The target was heat shock protein 15 from Pseudomonadota, a small bacterial RNA-binding protein. The sequence used may represent just one domain of it.

Target sequence: MRLDKWLWAARFYKTRRLATDEINKGRVKVNGSEAKPARNVAVGDLLTIRKLQTIFEVEVRQLIEQRGPASVATTMYTETDESIKRREHERELRRLSPQPSSETLTSRDKRRLRDVKQGKIF

The binder was a 90-residue minibinder that began as: DNVEAEEERTYEDGGKTIEPIAVLDKKGILDFQVFVWDKNGSVGELDIEIENAEDIKRVIRRLEKMRDYMSPRILEDIFRVFFRMVRKRL

Predicted starting complex, target first:
Amino acid sequence: MRLDKWLWAARFYKTRRLATDEINKGRVKVNGSEAKPARNVAVGDLLTIRKLQTIFEVEVRQLIEQRGPASVATTMYTETDESIKRREHERELRRLSPQPSSETLTSRDKRRLRDVKQGKIF
Amino acid sequence: DNVEAEEERTYEDGGKTIEPIAVLDKKGILDFQVFVWDKNGSVGELDIEIENAEDIKRVIRRLEKMRDYMSPRILEDIFRVFFRMVRKRL
């Protein structure tokens, strides 16, 4: 079964064309190596799937060729414990992080830090 | 990322799951998919790449052939998704 078809059927990408494109960009590895969209996937293969905000690491469990509902798609793979832990940690950090005000706050922070160093405020 | 617009819906009807998916890329290619699934597996599918008016006609014909898989209201909603995405392509 082609890698691009498997990724699409497992619902990692909404269309086969998107799956093909992301593989060609090098965002998917099979057993640690970059792959081509036409590479045959086997049960037990370890896939690393780089998405914009996260990385999935999954083991192939089934080769179902049709795209079905999410309840079926999740039976096609098992996410590794390390991948799950990493994603949960990254989500918690993102929830706690101030959103893109860092550059604006940087200007305010620089002024405040200068004042502290000069003894104007504590 | 080459995606200009996308829509995805999920309907549950009479023991079937119906999922239209539309993805328009920045080059103007529209991928339109409809999947129908029941407890026994895939019941029907449509997967058409739209570049011209003939492709639009093919989608219309294929959706009409799928009408027995879903309620008229769901079919109407799927046509609305499709034409909304075609309009964005224009």

The site on the target was rich in positive charge. Its helices supplied Trp8, Arg16, Arg17, Leu18, Asp21 and Lys25, and its loops supplied Arg11, Lys14, Thr15 and the stretch from Gln66 to Pro69. The binder faced it mainly with beta strands. All structures and binding outcomes described here are computed predictions, with no experimental measurements behind them.

The first trial changed binder glutamate 6 to serine. Glu6, on the first strand, had packed against target Lys14 and formed a salt bridge with it. With this swap, predicted binding appeared unaffected, and the starting design remained the running best. Ser6 only grazed Lys14, and the binder shifted on the target. Serine is too short to reach far and carries no charge, so the result suggested that this particular salt bridge was dispensable.

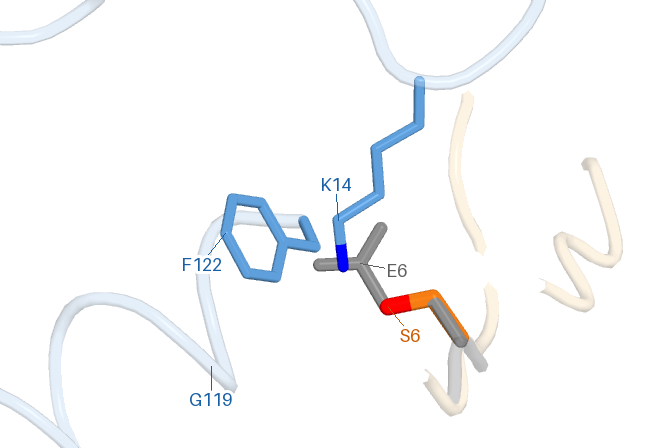
Binder glutamate 6 to serine near target Lys14, Gly119 and Phe122, with the old side chain in gray, the new one in orange and target residues in blue. These views use one predicted model apiece and draw its polar contacts as dashes; the text counts only contacts that most of the models share.

Trial 2 paired two swaps on the binder's third strand, aspartate 31 to phenylalanine and phenylalanine 35 to leucine. Asp31 had rested on target Thr15 and formed a salt bridge with Arg17, while Phe35 had lain against Trp8 and Arg67. The pair was a large loss for predicted binding and was dropped. No reliable pose emerged, so there were no new contacts to read. Removing either a charge partner or an aromatic ring could have been costly, and the trial could not separate the two.

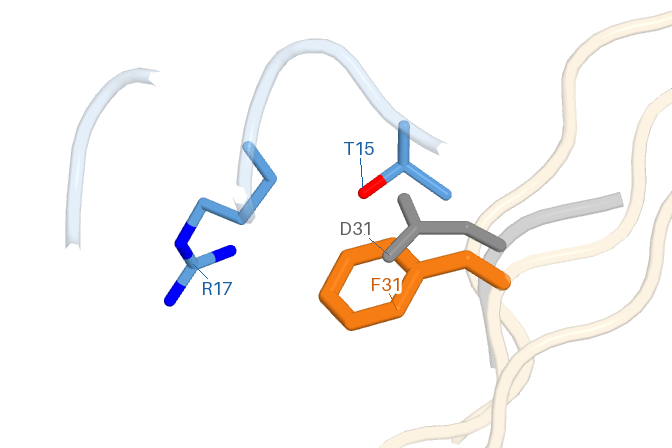
Binder aspartate 31 to phenylalanine, with target Thr15 and Arg17.

Trial 3 combined binder aspartate 25 to leucine with phenylalanine 35 to tyrosine. Asp25, on the second strand, had formed another salt bridge with target Arg17, and Phe35 had touched Trp8 and Arg67. The combined change hurt predicted binding and was set aside. Leu25 merely packed against Arg17, and Tyr35 kept Trp8 but lost Arg67. Binder Ile29 and Asp31 also let go of Arg17, although Asp31 gained a hydrogen bond to Thr15. The weakened hold on Arg17 was a plausible cause, but neither swap was tested alone.

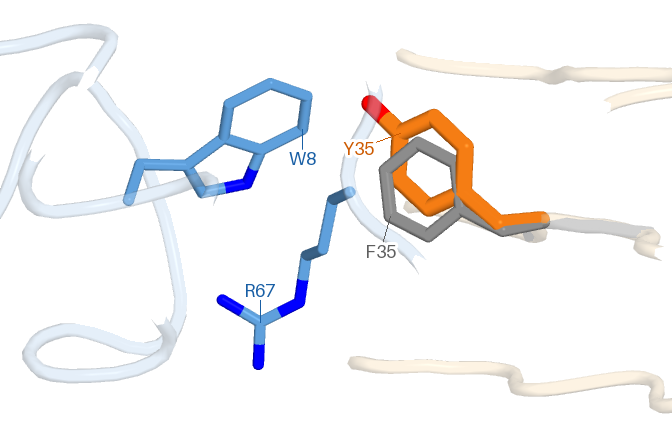
Binder phenylalanine 35 to tyrosine near target Trp8 and Arg67, with the old binder laid onto the new pose.

Trial 4 changed binder aspartate 31 to glutamate, revisiting the residue that touched target Thr15 and paired with Arg17. In the presence of the glutamate, modelled binding appeared diminished, so the aspartate stayed. Glu31 packed on Thr15 and hydrogen-bonded to it, but made no salt bridge with Arg17. The charge was the same, yet one extra methylene probably put it in the wrong place.

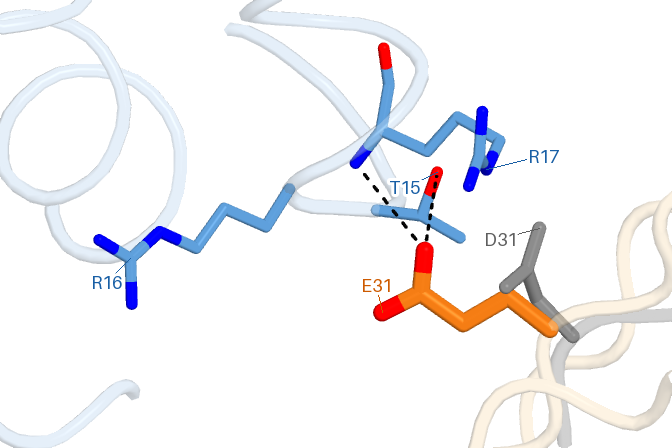
Binder aspartate 31 to glutamate, with target Thr15, Arg16 and Arg17.

Trial 5 changed binder aspartate 47 to asparagine on the fourth strand, where Asp47 had made no lasting contact with the target. The swap was a gain for predicted binding, and this design became the running best. Asn47 just brushed target Trp8, while binder Trp37 lost its packing on Gln66. These contacts did little to explain the gain. Perhaps a neutral amide of the same size sat more comfortably near the tryptophan ring than a charged group did.

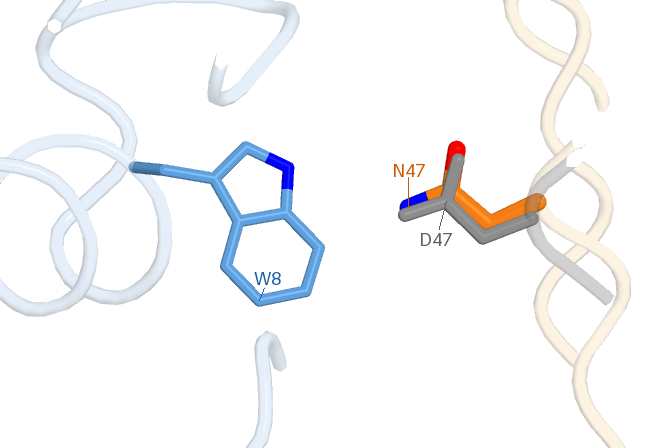
Binder aspartate 47 to asparagine, with target Trp8.

Trial 6 changed binder valine 23 to leucine. From the second strand, Val23 had packed against target Thr15 and Leu18. The change hurt predicted binding and was not kept. Leu23 held on to Thr15 but lost Leu18, and a new salt bridge between binder Asp1 and target Lys25 did not make up the difference. Valine is compact and branches close to the backbone, which suits strands and likely fitted this spot better.

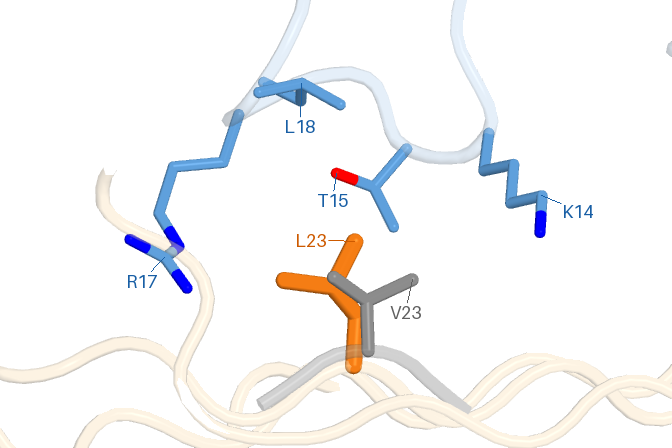
Binder valine 23 to leucine, with target Lys14, Thr15, Arg17 and Leu18.

Trial 7 changed binder aspartate 13 to glutamate, at a first-strand position with no consistent target contact. With the glutamate, computed binding appeared enhanced, and the swap joined Asn47 in the running best. Glu13 did not engage the target either. Elsewhere, binder Asp31 gained packing on target Arg17, while Glu6 lost its packing on Lys14 and Glu8 its salt bridge with Arg11. Any benefit was presumably indirect, possibly because glutamate tolerates strand geometry better than aspartate.

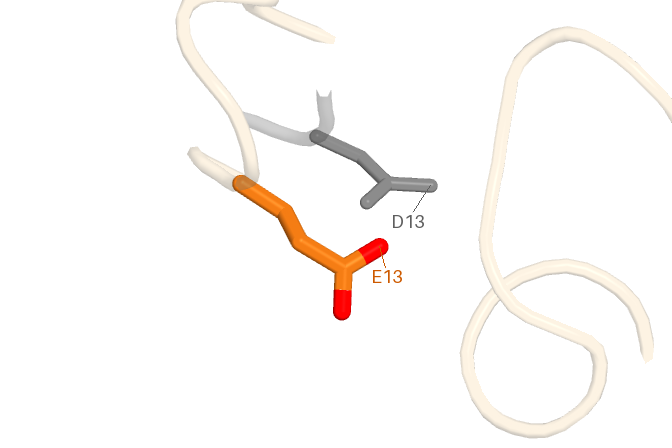
Binder aspartate 13 to glutamate, with no target residue close enough to be drawn.

Trial 8 changed binder asparagine 47 to glutamine. Asn47 had been in only faint contact with target Trp8. The swap was a large loss for predicted binding, and asparagine was retained. Gln47 grazed Trp8 much as before, but binder Asp25 and Asp31 both lost their salt bridges with Arg17, and Asp31 lost its packing there too. Binder Glu8 regained Arg11 and Trp37 picked up Val72, without rescuing the design. Neutrality alone was evidently not enough at position 47, and the longer side chain may have disturbed the fit around Arg17 from a distance.

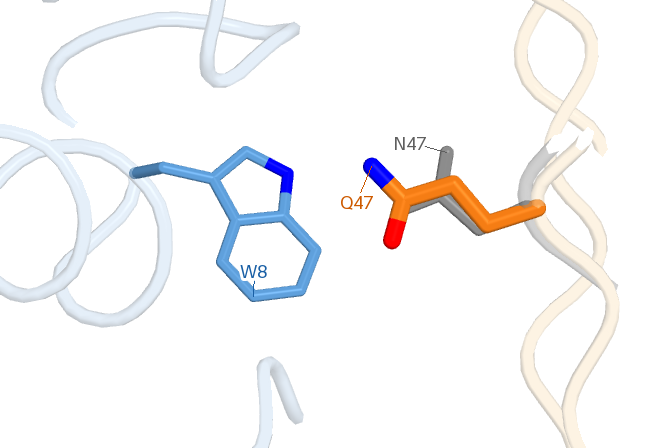
Binder asparagine 47 to glutamine, with target Trp8.

Trial 9 changed binder glutamate 6 to tyrosine. In the running best, Glu6 had still formed its salt bridge with target Lys14. The change hurt modelled binding and was discarded. Tyr6 packed against Lys14, the pose moved, and binder Asp31 stopped packing on Arg17. Since serine had also removed the charge without a clear penalty, the bulk of the ring seemed the likelier problem.

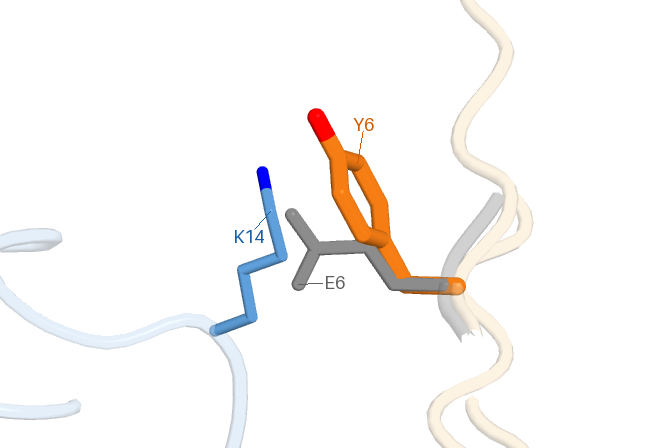
Binder glutamate 6 to tyrosine near target Lys14, with the old binder laid onto the new pose.

Trial 10 changed binder isoleucine 29 to threonine on the third strand, where Ile29 had leaned against target Arg17. In the presence of the threonine, predicted binding appeared unaffected, and the running best stood. Thr29 still packed on Arg17, while binder Glu6 recovered its packing on Lys14 and Glu8 its salt bridge with Arg11. Both side chains branch at the beta carbon, so shape may have mattered more here than hydrophobicity.

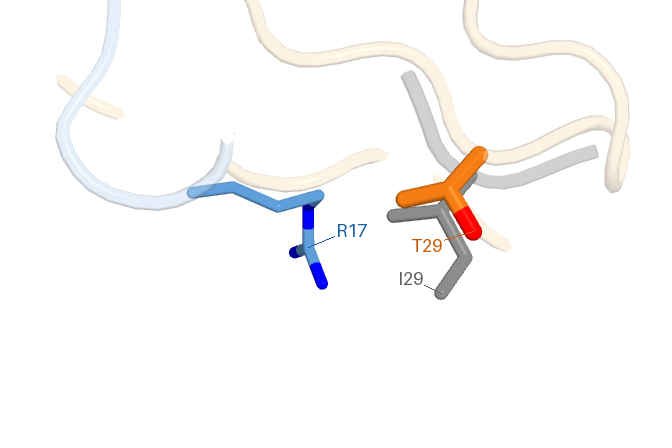
Binder isoleucine 29 to threonine, with target Arg17.

Trial 11 changed binder glutamate 19 to valine. Glu19, on the second strand, had formed a salt bridge with target Arg11. The swap was a large loss for predicted binding and was rejected. Val19 made no stable contact, and the binder moved. Its Ile21 came off target Lys14, Asp25 lost its salt bridge with Arg17, and Asp31 stopped packing on that arginine. Contacts gained by binder Glu6 with Lys14, Glu8 with Arg11 and Thr17 with Pro69 did not compensate. The Glu19 salt bridge had probably helped to position the whole sheet.

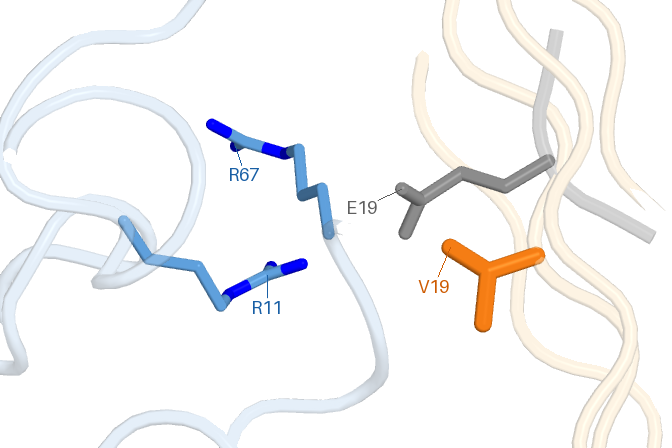
Binder glutamate 19 to valine, with target Arg11 and Arg67.

Trial 12 changed binder glutamate 19 to leucine, again replacing the partner of target Arg11. The change badly hurt predicted binding, so Glu19 stayed. This time no trustworthy pose was found. Leucine is closer to glutamate in length than valine is, but neither can pair with an arginine's charge. Together the two trials pointed to a need for the acidic group.

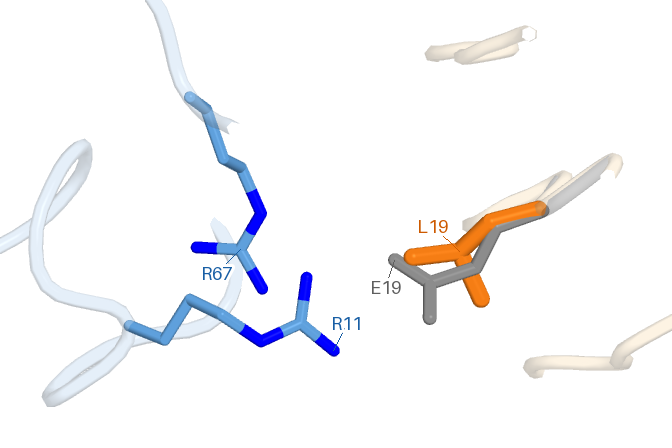
Binder glutamate 19 to leucine near target Arg11 and Arg67, with the variant laid onto the earlier design's pose.

Trial 13 combined binder threonine 17 to leucine with serine 42 to threonine. Thr17, on the second strand, had packed on target Pro69 in the starting design but no longer did so reliably. Ser42, in a loop, had only skimmed Gln66. With both swaps, computed binding appeared enhanced, and both entered the running best. Leu17 packed on Pro69, while Thr42 remained at the fringe of Gln66. A longer nonpolar side chain meeting the proline ring was a reasonable explanation, though neither swap could be credited on its own.

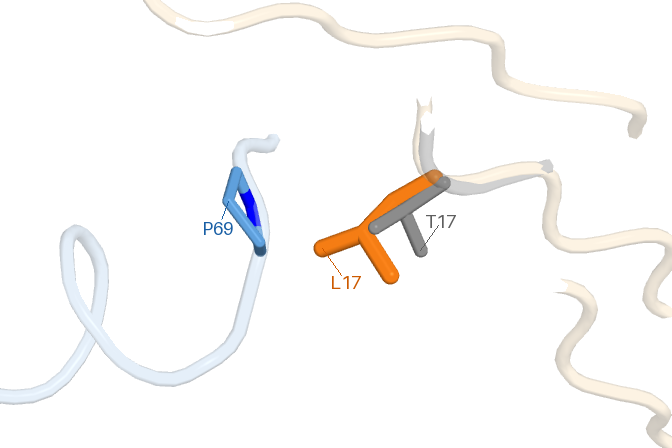
Binder threonine 17 to leucine, with target Pro69.

Trial 14 changed binder asparagine 2 to glycine. In the loop at the start of the chain, Asn2 had lightly touched target Asp21 and Lys25. The swap was predicted to be binding-neutral and was not carried forward. Gly2 kept only a glancing contact with Lys25, suggesting that the side chain had contributed little.

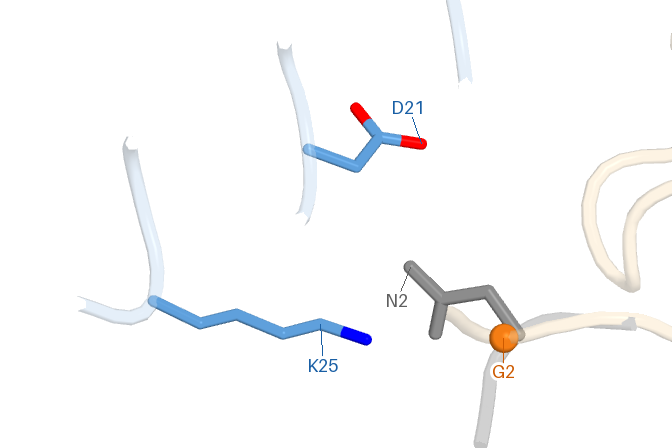
Binder asparagine 2 to glycine, with target Asp21 and Lys25.

Trial 15 changed binder proline 20 to valine, at a second-strand position that had made no regular contact with the target. The change was neutral for modelled binding, leaving the running best as it was. Val20 also stayed clear of the target, and binder Gln33 lost its packing on Thr15. Valine usually suits a strand better than proline, but no benefit showed here.

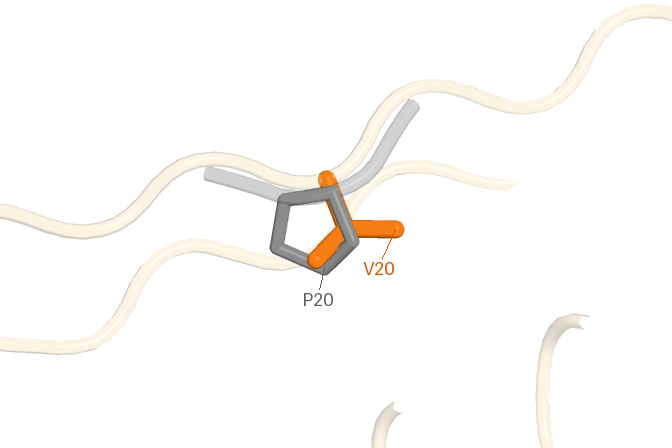
Binder proline 20 to valine, with the old binder laid onto the new pose and no target residue close enough to be drawn.

Trial 16 changed binder glutamate 51 to lysine. This loop residue had had no steady partner on the target. In the presence of the lysine, predicted binding appeared unaffected, and the swap was not adopted. Lys51 found no partner either, so the reversed charge probably lay too far from the basic site to matter.

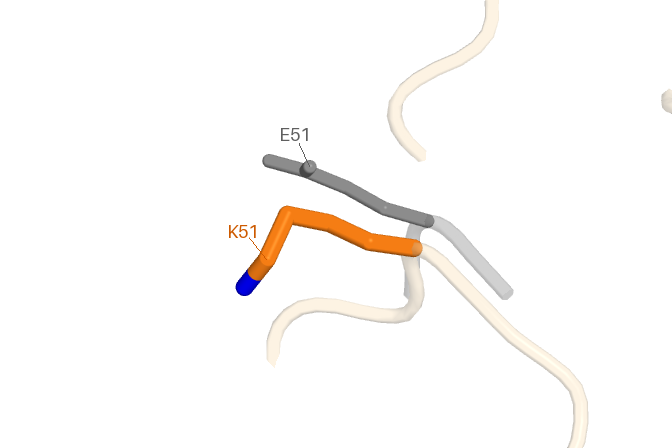
Binder glutamate 51 to lysine, with no target residue close enough to be drawn.

Trial 17 changed binder glutamate 4 to leucine and glutamate 8 to threonine, both on the first strand. Glu4 had had no persistent target contact, whereas Glu8 had formed salt bridges with target Arg11 and Lys14. The pair was binding-neutral in the prediction and was not kept. Leu4 stayed out of the interface, and Thr8 hydrogen-bonded to Lys14. Binder Val3 gained packing on Leu18, while Asp31 and Gln33 lost theirs on Arg17 and Thr15, respectively. The charge on Glu8 seemed replaceable, at least in this combination.

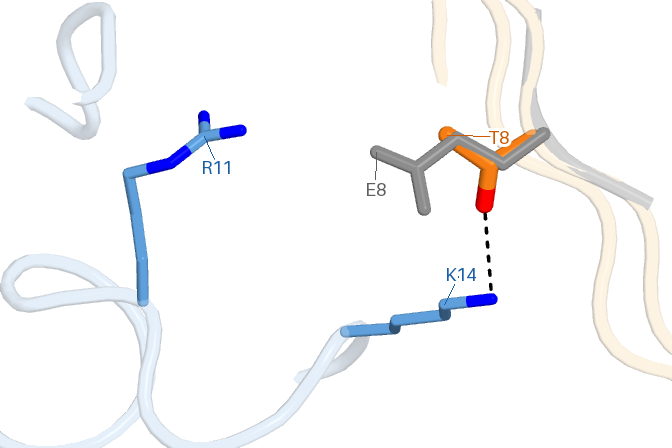
Binder glutamate 8 to threonine, with target Arg11 and Lys14.

The best design overall came from trial 13, and its predicted binding was far better than that of the start, with a confidently modelled interface. It carried aspartate 13 to glutamate, threonine 17 to leucine, serine 42 to threonine and aspartate 47 to asparagine.

Final sequence: DNVEAEEERTYEEGGKLIEPIAVLDKKGILDFQVFVWDKNGTVGELNIEIENAEDIKRVIRRLEKMRDYMSPRILEDIFRVFFRMVRKRL

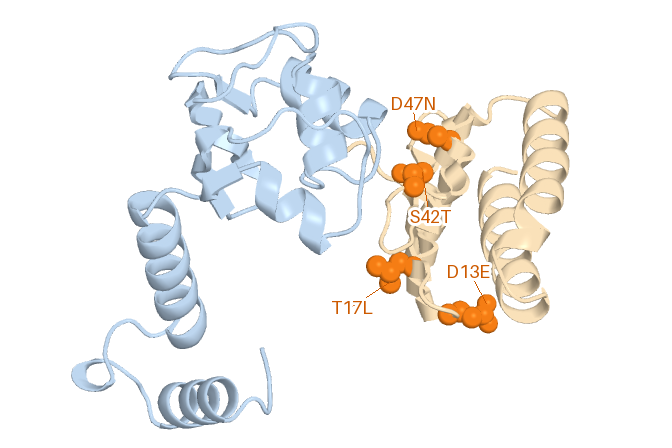
The whole final complex, with the target in pale blue, the binder in pale orange and the side chains that differ from the start as orange spheres.

For this target, the predictions favored precisely placed acidic side chains. Binder Glu19 paired with target Arg11, and both nonpolar replacements there were very costly. Binder Asp25 and Asp31 paired with target Arg17, joined in the final model by Glu49 and by packing and a backbone hydrogen bond from Ile29. Every variant that lost a salt bridge to Arg17 fared worse, whereas the charges of binder Glu6 and Glu8, near target Lys14, looked more negotiable.

Around those charges, the predictions favored close-fitting side chains. Binder Val23 suited target Thr15 and Leu18, Ile21 rested on Lys14, and Leu17 reached Pro69. Binder Phe35 lay against Trp8 and Arg67, Trp37 covered Arg67 through Pro69, and Gln33 hydrogen-bonded to Trp8 and the backbone of Lys14, although none of these last three was varied alone. Asparagine was preferred at binder position 47, and glutamate at 13, away from the interface. The swaps to avoid, by these predictions, were removing the acid at 19, putting a bulky ring at 6, and lengthening Val23, Asp31 or Asn47, even by a single carbon.